Designing a minibinder for a charged surface on a VOC family protein

A protein surface crowded with charges is awkward to bind. Its side chains are already comfortable in water, and a binder that covers them has to make up for the water it displaces. The site considered here, on a VOC family protein from Hyphomicrobiales, poses that problem with a mix of aspartates, glutamates and arginines, and a few nonpolar residues among them.

The target sequence, which may be one domain of the protein: MKDIDDISLNHFSFTVEDLDRTVSFFEQVFNFEILSKGPRDTAMIRAVTGLHDADIVVAFMKGPGFVIEFIEYVGQLRSRRMDMRPCDASFAHLALNVPDLEQVQKRAERYGGRPLGKIGTVDTGPNKGKRLMYIQTWDGVTVEIMGGSPP

The starting design, a 90-residue minibinder: MSEEEKAERERKIAELDAQIEAVKAEMKELYASSGATKIPPSKVSDIIDSGDNKPFGELVADMSSQADKDRMWELRRELRHLKYAKSRLQ

A model of the two together, with the target as the first chain:
Amino acid sequence: MKDIDDISLNHFSFTVEDLDRTVSFFEQVFNFEILSKGPRDTAMIRAVTGLHDADIVVAFMKGPGFVIEFIEYVGQLRSRRMDMRPCDASFAHLALNVPDLEQVQKRAERYGGRPLGKIGTVDTGPNKGKRLMYIQTWDGVTVEIMGGSPP
Amino acid sequence: MSEEEKAERERKIAELDAQIEAVKAEMKELYASSGATKIPPSKVSDIIDSGDNKPFGELVADMSSQADKDRMWELRRELRHLKYAKSRLQ
Repeated sequence: MKDIDDISLNHFSFTVEDLDRTVSFFEQVFNFEILSKGPRDTAMIRAVTGLHDADIVVAFMKGPGFVIEFIEYVGQLRSRRMDMRPCDASFAHLALNVPDLEQVQKRAERYGGRPLGKIGTVDTGPNKGKRLMYIQTWDGVTVEIMGGSPP
Repeated sequence: MSEEEKAERERKIAELDAQIEAVKAEMKELYASSGATKIPPSKVSDIIDSGDNKPFGELVADMSSQADKDRMWELRRELRHLKYAKSRLQ
């Protein structure tokens, strides 16, 4: 508790345009569990973000070994999708190991995700040999799925 | 709160309630026209009226076109914003 070496991950967060749809996607495609969902105190949110008109609804979800937060701004600062590409500064993604890449892709597409590009194979580093692709939601939340091919 | 302020608040709530019902009706009509057949109309109405997210997500996933799915989620988002606005008046 007193030691700087006690730093640990609490959660990741993405700002989204449609919280309910995002929660449905992660529940249905990746089996994330809702931990909490609802509005937050506006005075605290405005203080910590520096955004005078901030008002939000938030969902916390349990993924495999981590917690993720999704935030939708409402009212005057209503969240808007930005067309960020993987090459744009501050772009971020979540990477998940999956058992069957093509089956997860098809399920993601059923629930509104889409591939950004083709399936690739990692040729160096700690993930060498794994296949991967990027799936993006309607809000631009990007999930890299990594794993084996069908047998 | 003055009587004038109470009356204006009540008029705003009534307007939001009307908008909520109109959005729910549009959602039911969109599903009925979408070609989806897995869920009977009375259950569709229950799912839309309840606001439960998981059954709603399953309902939308069964719709046949991406455009209809996108529109259904847009309507649900508008419904949530209307309910949120109403809650701030109460």

All structures and outcomes below are computed, with each verdict resting on a model's rating of the predicted interface rather than on an experiment.

The starting binder meets the target mainly through helix 4. Its Arg76 and Arg80 face an acidic cluster formed by target Asp18, Asp20 and Glu72, while its Asp70 and Glu78 pair with target Arg21 and Arg78. Binder Trp73 rests on the target helix running from Asp20 through Ser24, and binder Tyr84 lies against target Asp55 and Val74. Helix 3 adds contacts at target Asp20, Arg110 and Tyr111. Each step mutates the best design so far and is compared with it.

1. H81Y is predicted to be neutral. The binder's histidine, on helix 4, hydrogen bonds to target Glu72 and Arg78 and leans against the arginine. Tyrosine keeps the bond to Glu72 but exchanges the Arg78 contacts for packing against target Val74. The trade appears to be roughly even, and the starting design stays in place.

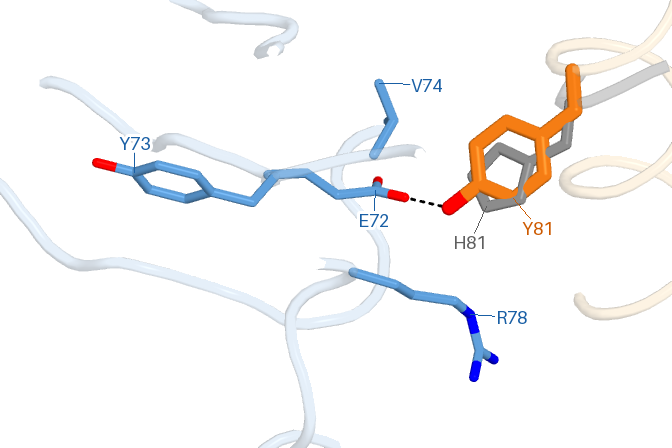
H81Y is shown with the old side chain in gray, the new one in orange, and target Glu72, Tyr73, Val74 and Arg78 in blue. These views use one predicted model apiece and draw its polar contacts as dashes; the text counts only contacts that most of the models share.

2. N53Y and K69I together rank better. On binder helix 3, Asn53 contacts only target Asp20, whereas tyrosine spreads across Asp20, Val23, Ser24, Glu27, Ile34 and Lys37 and hydrogen bonds to Glu27. On helix 4, Ile69 gives up the lysine's hydrogen bond to the backbone of target Arg110 and just grazes Arg21. The ring's broad footprint is the likelier source of the gain, though the pair is not separated. Both mutations are carried forward.

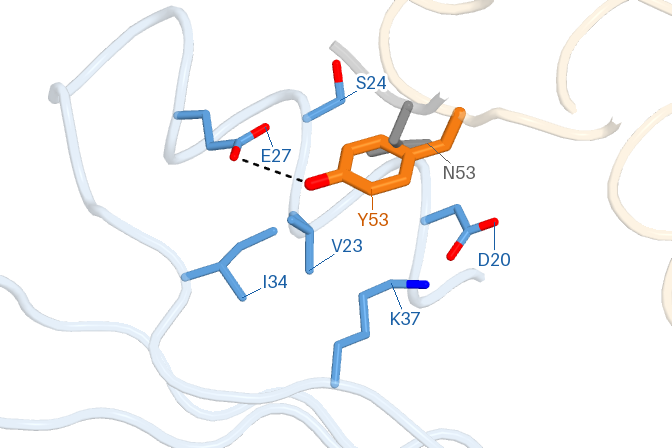
N53Y is shown among target Asp20, Val23, Ser24, Glu27, Ile34 and Lys37.

3. R80D is a predicted loss. Binder Arg80 forms salt bridges with target Asp18, Asp20 and Glu72. Aspartate removes them and places a negative charge near Asp20, and the neighboring binder His81 loses its hydrogen bond to Glu72. This single mutation suggests that the acidic cluster needs a positive partner, and the arginine stays.

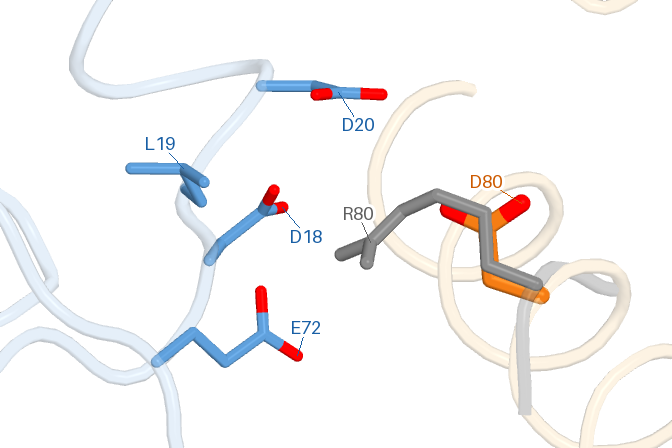
R80D appears with target Asp18, Leu19, Asp20 and Glu72.

4. With A61M, the design is expected to be a stronger binder. Ala61, on binder helix 3, touches target Tyr111 and makes a backbone hydrogen bond to target Arg110. Methionine keeps both interactions and also lies against Arg110. An arginine has a hydrocarbon stem beneath its charged tip, so a flexible nonpolar side chain plausibly finds useful surface there. Met61 joins the best design so far.

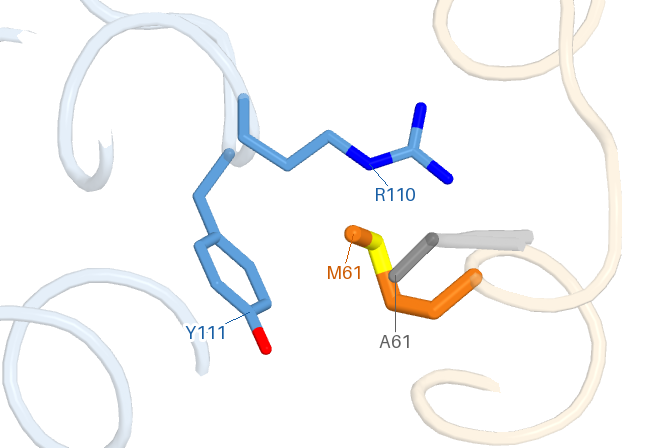
A61M is drawn beside target Arg110 and Tyr111.

5. M61W with W73D ranks far worse. Before the change, binder Met61 covers target Arg110 and Tyr111, and binder Trp73 covers target Asp20, Arg21 and Ser24. The variant cannot be placed reliably, so its contacts are unknown. Swapping a broad ring for an acid near Asp20 could be costly, as could extra bulk at position 61. Neither is kept.

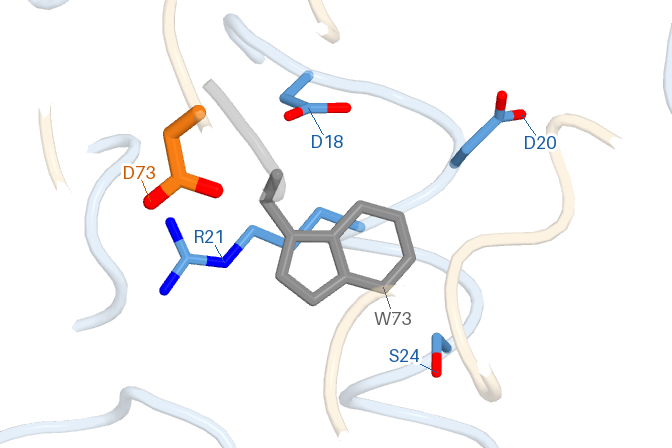
W73D is shown with target Asp18, Asp20, Arg21 and Ser24.

6. The combination of G51Q, K54E and R80M is predicted to be deleterious. Binder position 51, in a loop, only brushes target Asp20 with either residue. Glu54 brings a like charge near target Glu27, and Met80 loses the salt bridges to target Asp18 and Glu72 without finding a lasting contact. Either electrostatic change could explain the result, and the set is dropped.

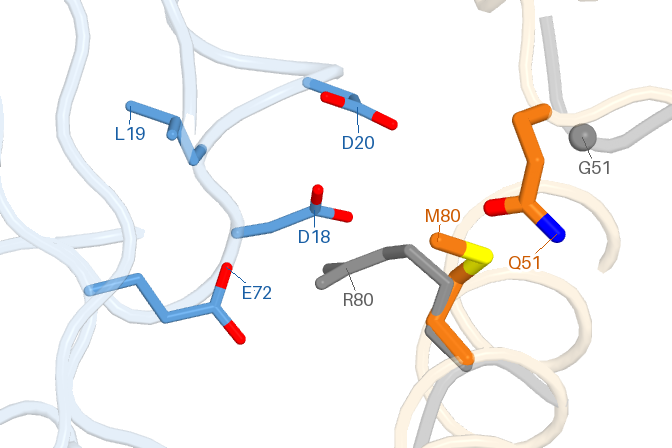
R80M and G51Q appear with target Asp18, Leu19, Asp20 and Glu72.

7. K54S and R76L bring a large predicted loss. Binder Lys54 has only a marginal contact with target Glu27 to lose. Leu76 still sits against target Asp20 but cannot form the arginine's salt bridge, and binder Met61 loses its backbone hydrogen bond to target Arg110. Covering a carboxylate without a compensating charge is a likely cause, although the serine may contribute. Both are discarded.

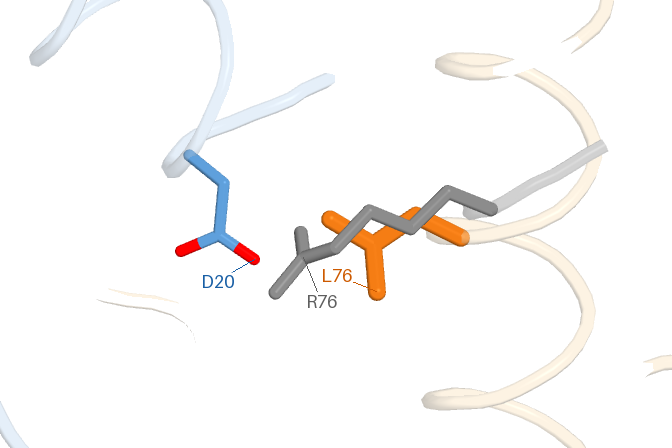
R76L is drawn next to target Asp20.

8. M61A, Q66E and H81K rank worse as a group. Returning binder position 61 to alanine removes the packing on target Arg110, undoing the gain of step 4. Lys81 stays against target Arg78 but lacks the histidine's hydrogen bonds to it and to Glu72. Position 66 makes only glancing contacts before and after. The reversion probably accounts for some of the loss, and the best design so far stands.

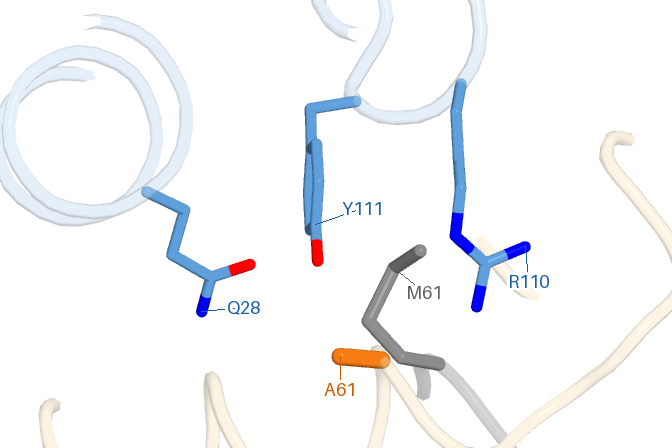
M61A is shown with target Gln28, Arg110 and Tyr111.

9. Y53Q plus K54G is expected to give a much weaker binder. Gln53 still reaches target Asp20 and Val23, but it abandons Ser24, Glu27 and Lys37, including the hydrogen bond to Glu27. Gly54 forfeits little direct contact, though glycine may loosen binder helix 3. The result fits an important role for the tyrosine without isolating it, and neither mutation is retained.

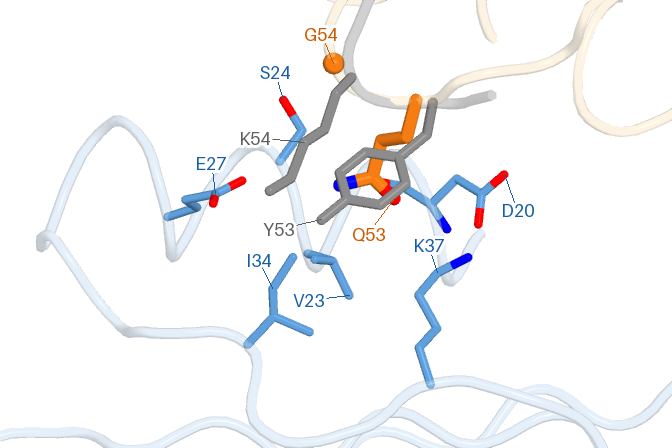
Y53Q and K54G appear with target Asp20, Val23, Ser24, Glu27, Ile34 and Lys37.

10. Pairing D70Y with R80K gives a predicted loss. Binder Tyr70 trades a salt bridge with target Arg21 for contact with target Trp138. Lys80 remains positive, but pairs with target Asp20 instead of Asp18 and Glu72. Lysine's compact amino group may be less able to span separate carboxylates than arginine's broad guanidinium, though the lost Arg21 bridge could matter as much. The pair is set aside.

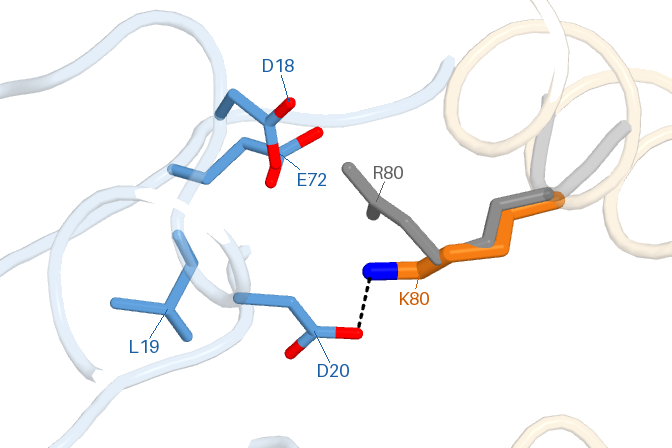
R80K is drawn with target Asp18, Leu19, Asp20 and Glu72.

11. Y53R and W73E are predicted to be strongly deleterious. The binder's original rings both lie on the target helix bearing Asp20 and Ser24. With charged side chains in their place, no dependable arrangement of the complex emerges. Lost aromatic packing is a reasonable guess, but there are no new contacts to check it against. Both rings stay.

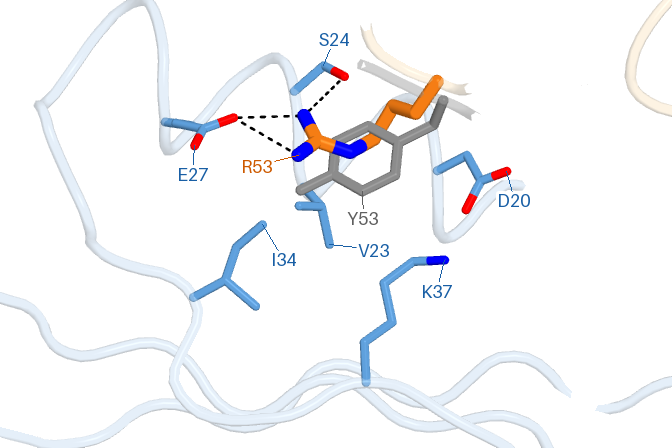
Y53R is shown among target Asp20, Val23, Ser24, Glu27, Ile34 and Lys37.

12. The variant carrying I69K, D70M and Y84P ranks far worse. Binder position 69 remains peripheral, while Met70 loses the salt bridge to target Arg21. Pro84 gives up the tyrosine's hydrogen bond to target Asp55 and its packing over Asp55, Val74 and Gly75. Proline also lacks the backbone NH that helices use for hydrogen bonding, so it may distort helix 4. None of these is adopted.

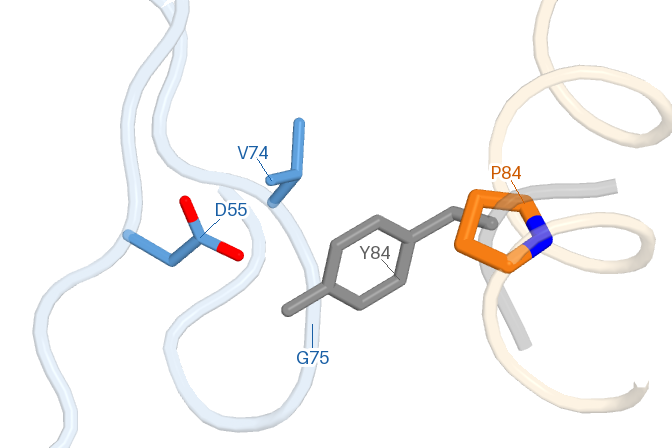
Y84P appears with target Asp55, Val74 and Gly75.

13. I69E with R77Y produces a large predicted loss. Binder Glu69 makes no stable contact. Binder Arg77 lies along target Glu17 and Asp18 and hydrogen bonds to the Glu17 backbone, whereas tyrosine touches Glu17 and reaches the target's Arg78, Ser79 and Arg80. The binder shifts, and its Tyr53 loses target Val23 and Glu27 while gaining other contacts. New local interactions may thus come at the expense of the fit elsewhere. Both mutations are dropped.

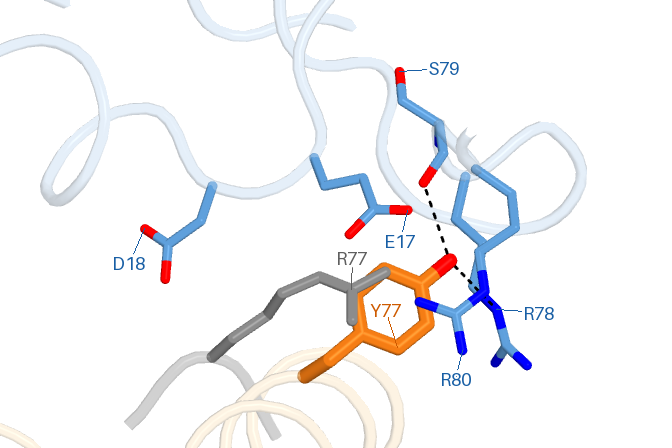
R77Y is drawn with target Glu17, Asp18, Arg78, Ser79 and Arg80.

14. K28L, G57A and Q66M give a predicted gain. On binder helix 4, Gln66 only skims the target, while methionine settles against target Arg110 and Gly112. Ala57 lightly touches target Ser24 and may steady helix 3, since alanine favors helices more than glycine does. Position 28, on helix 1, has no lasting target contact either way, so contacts cannot explain any effect it has. Binder Met61 loses its backbone hydrogen bond to Arg110. No single mutation can take the credit, and all three are carried forward.

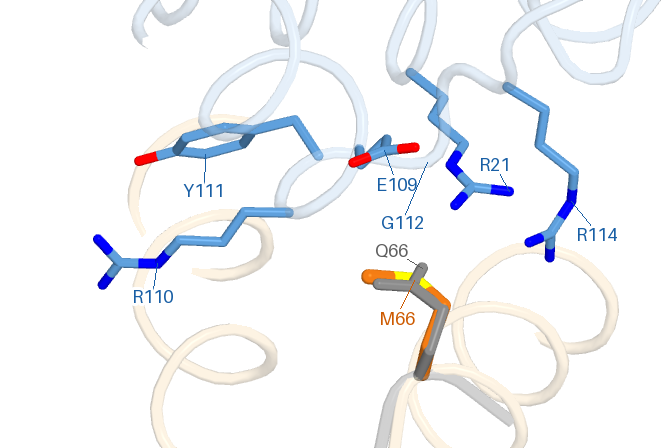
Q66M is shown with target Arg21, Glu109, Arg110, Tyr111, Gly112 and Arg114.

15. With K54Y, E78D and R80Y, the design is expected to be a much weaker binder. Binder Tyr54 gains a hydrogen bond to target Glu27, and binder Asp78 preserves the salt bridge with target Arg78. Tyr80, however, rests on target Val74 and no longer pairs with Asp18 and Glu72. That loss is the leading suspect, in line with the earlier replacements of binder Arg80. The best design so far is unchanged.

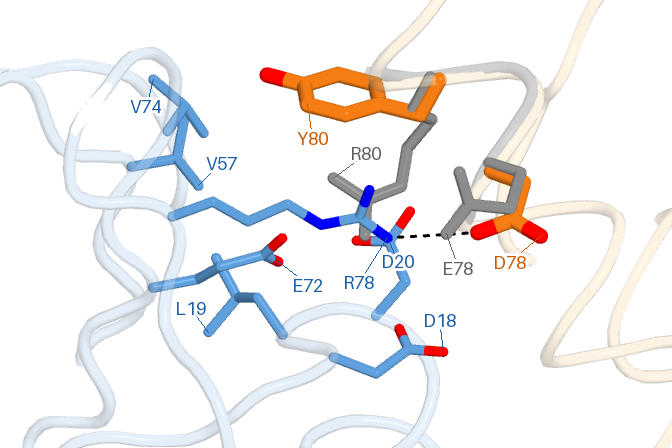
R80Y and E78D appear with target Asp18, Asp20, Glu72, Val74 and Arg78.

16. R76Y, E78F and R80H together rank far worse. The original binder residues all form salt bridges: Arg76 with target Asp20, Glu78 with target Arg78, and Arg80 with target Asp18 and Glu72. The variant's placement is too uncertain to read contacts from. Stripping so much charge pairing from helix 4 is a plausible cause, and the variant is left behind.

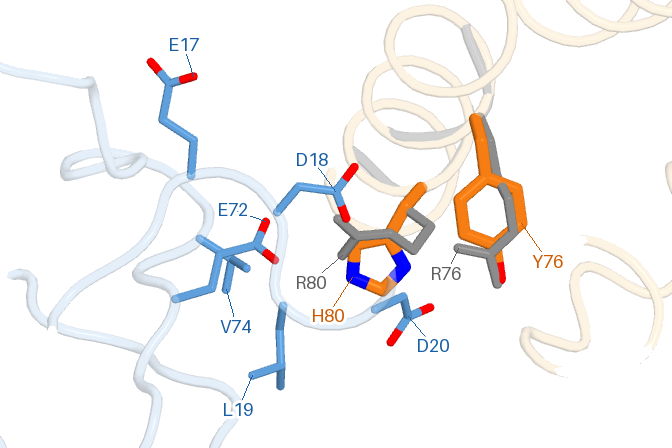
R80H and R76Y are shown with the variant laid onto the earlier design's pose, near target Glu17, Asp18, Asp20, Glu72 and Val74.

17. Y53K, M61D and M66E are predicted to be strongly deleterious. Of the tyrosine's footprint, binder Lys53 retains only target Asp20. Binder Asp61 and Glu66 replace methionine packing with salt bridges to target Arg110 and Arg114, respectively. These new pairs apparently cannot make up for the lost packing, perhaps because exposed charges are nearly as well served by water. The mutations are not kept.

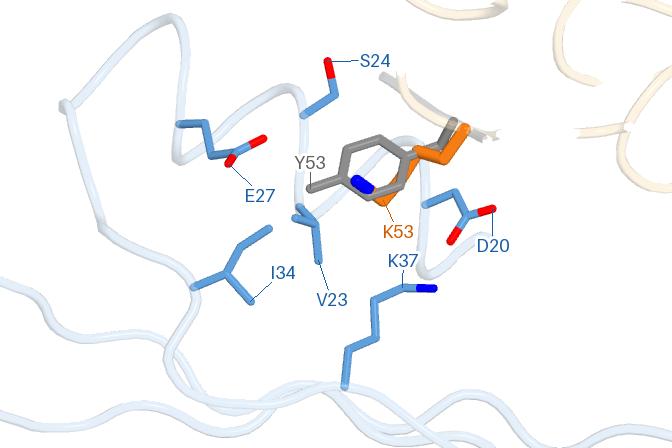
Y53K is drawn with target Asp20, Val23, Ser24, Glu27, Ile34 and Lys37.

The best design overall comes from step 14 and carries K28L, N53Y, G57A, A61M, Q66M and K69I. It ranks far better than the start, and its interface is predicted with confidence.

Its sequence: MSEEEKAERERKIAELDAQIEAVKAEMLELYASSGATKIPPSKVSDIIDSGDYKPFAELVMDMSSMADIDRMWELRRELRHLKYAKSRLQ

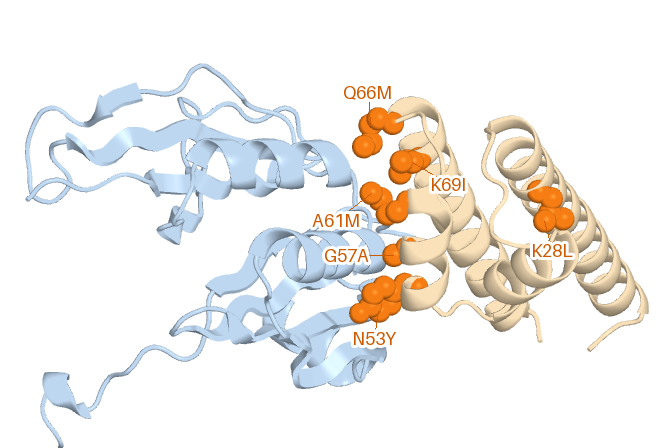
The whole final complex is shown with the target in pale blue, the binder in pale orange, and the side chains that differ from the start as orange spheres.

For this target, the predictions favor matched charges along binder helix 4 with broad packing beside them. Arginine at binder position 80, bridging target Asp18 and Glu72, has the most support: every variant replacing it ranks worse, although only aspartate is tested alone. Combined mutations also point to keeping binder Arg76 against target Asp20, Arg77 against target Glu17, and Asp70 against target Arg21. Binder Glu78 supplies a further pairing with target Arg78, though its own contribution is not isolated.

For packing, the predictions favor tyrosine at binder position 53 and tryptophan at 73 over the target helix around Ser24, and tyrosine at 84 against target Asp55 and Val74. Flexible nonpolar side chains suit the area around target Arg110, with methionine beneficial alone at binder position 61 and as part of a group at 66. Position 81 accepts histidine or tyrosine. The changes to avoid, as modelled, are removing the arginines that face the acidic cluster, replacing the rings at 53 and 73 with polar or charged residues, and probably putting proline or glycine into the contact helices. A nearby target charge is not, by itself, a reason to give up good packing for a salt bridge.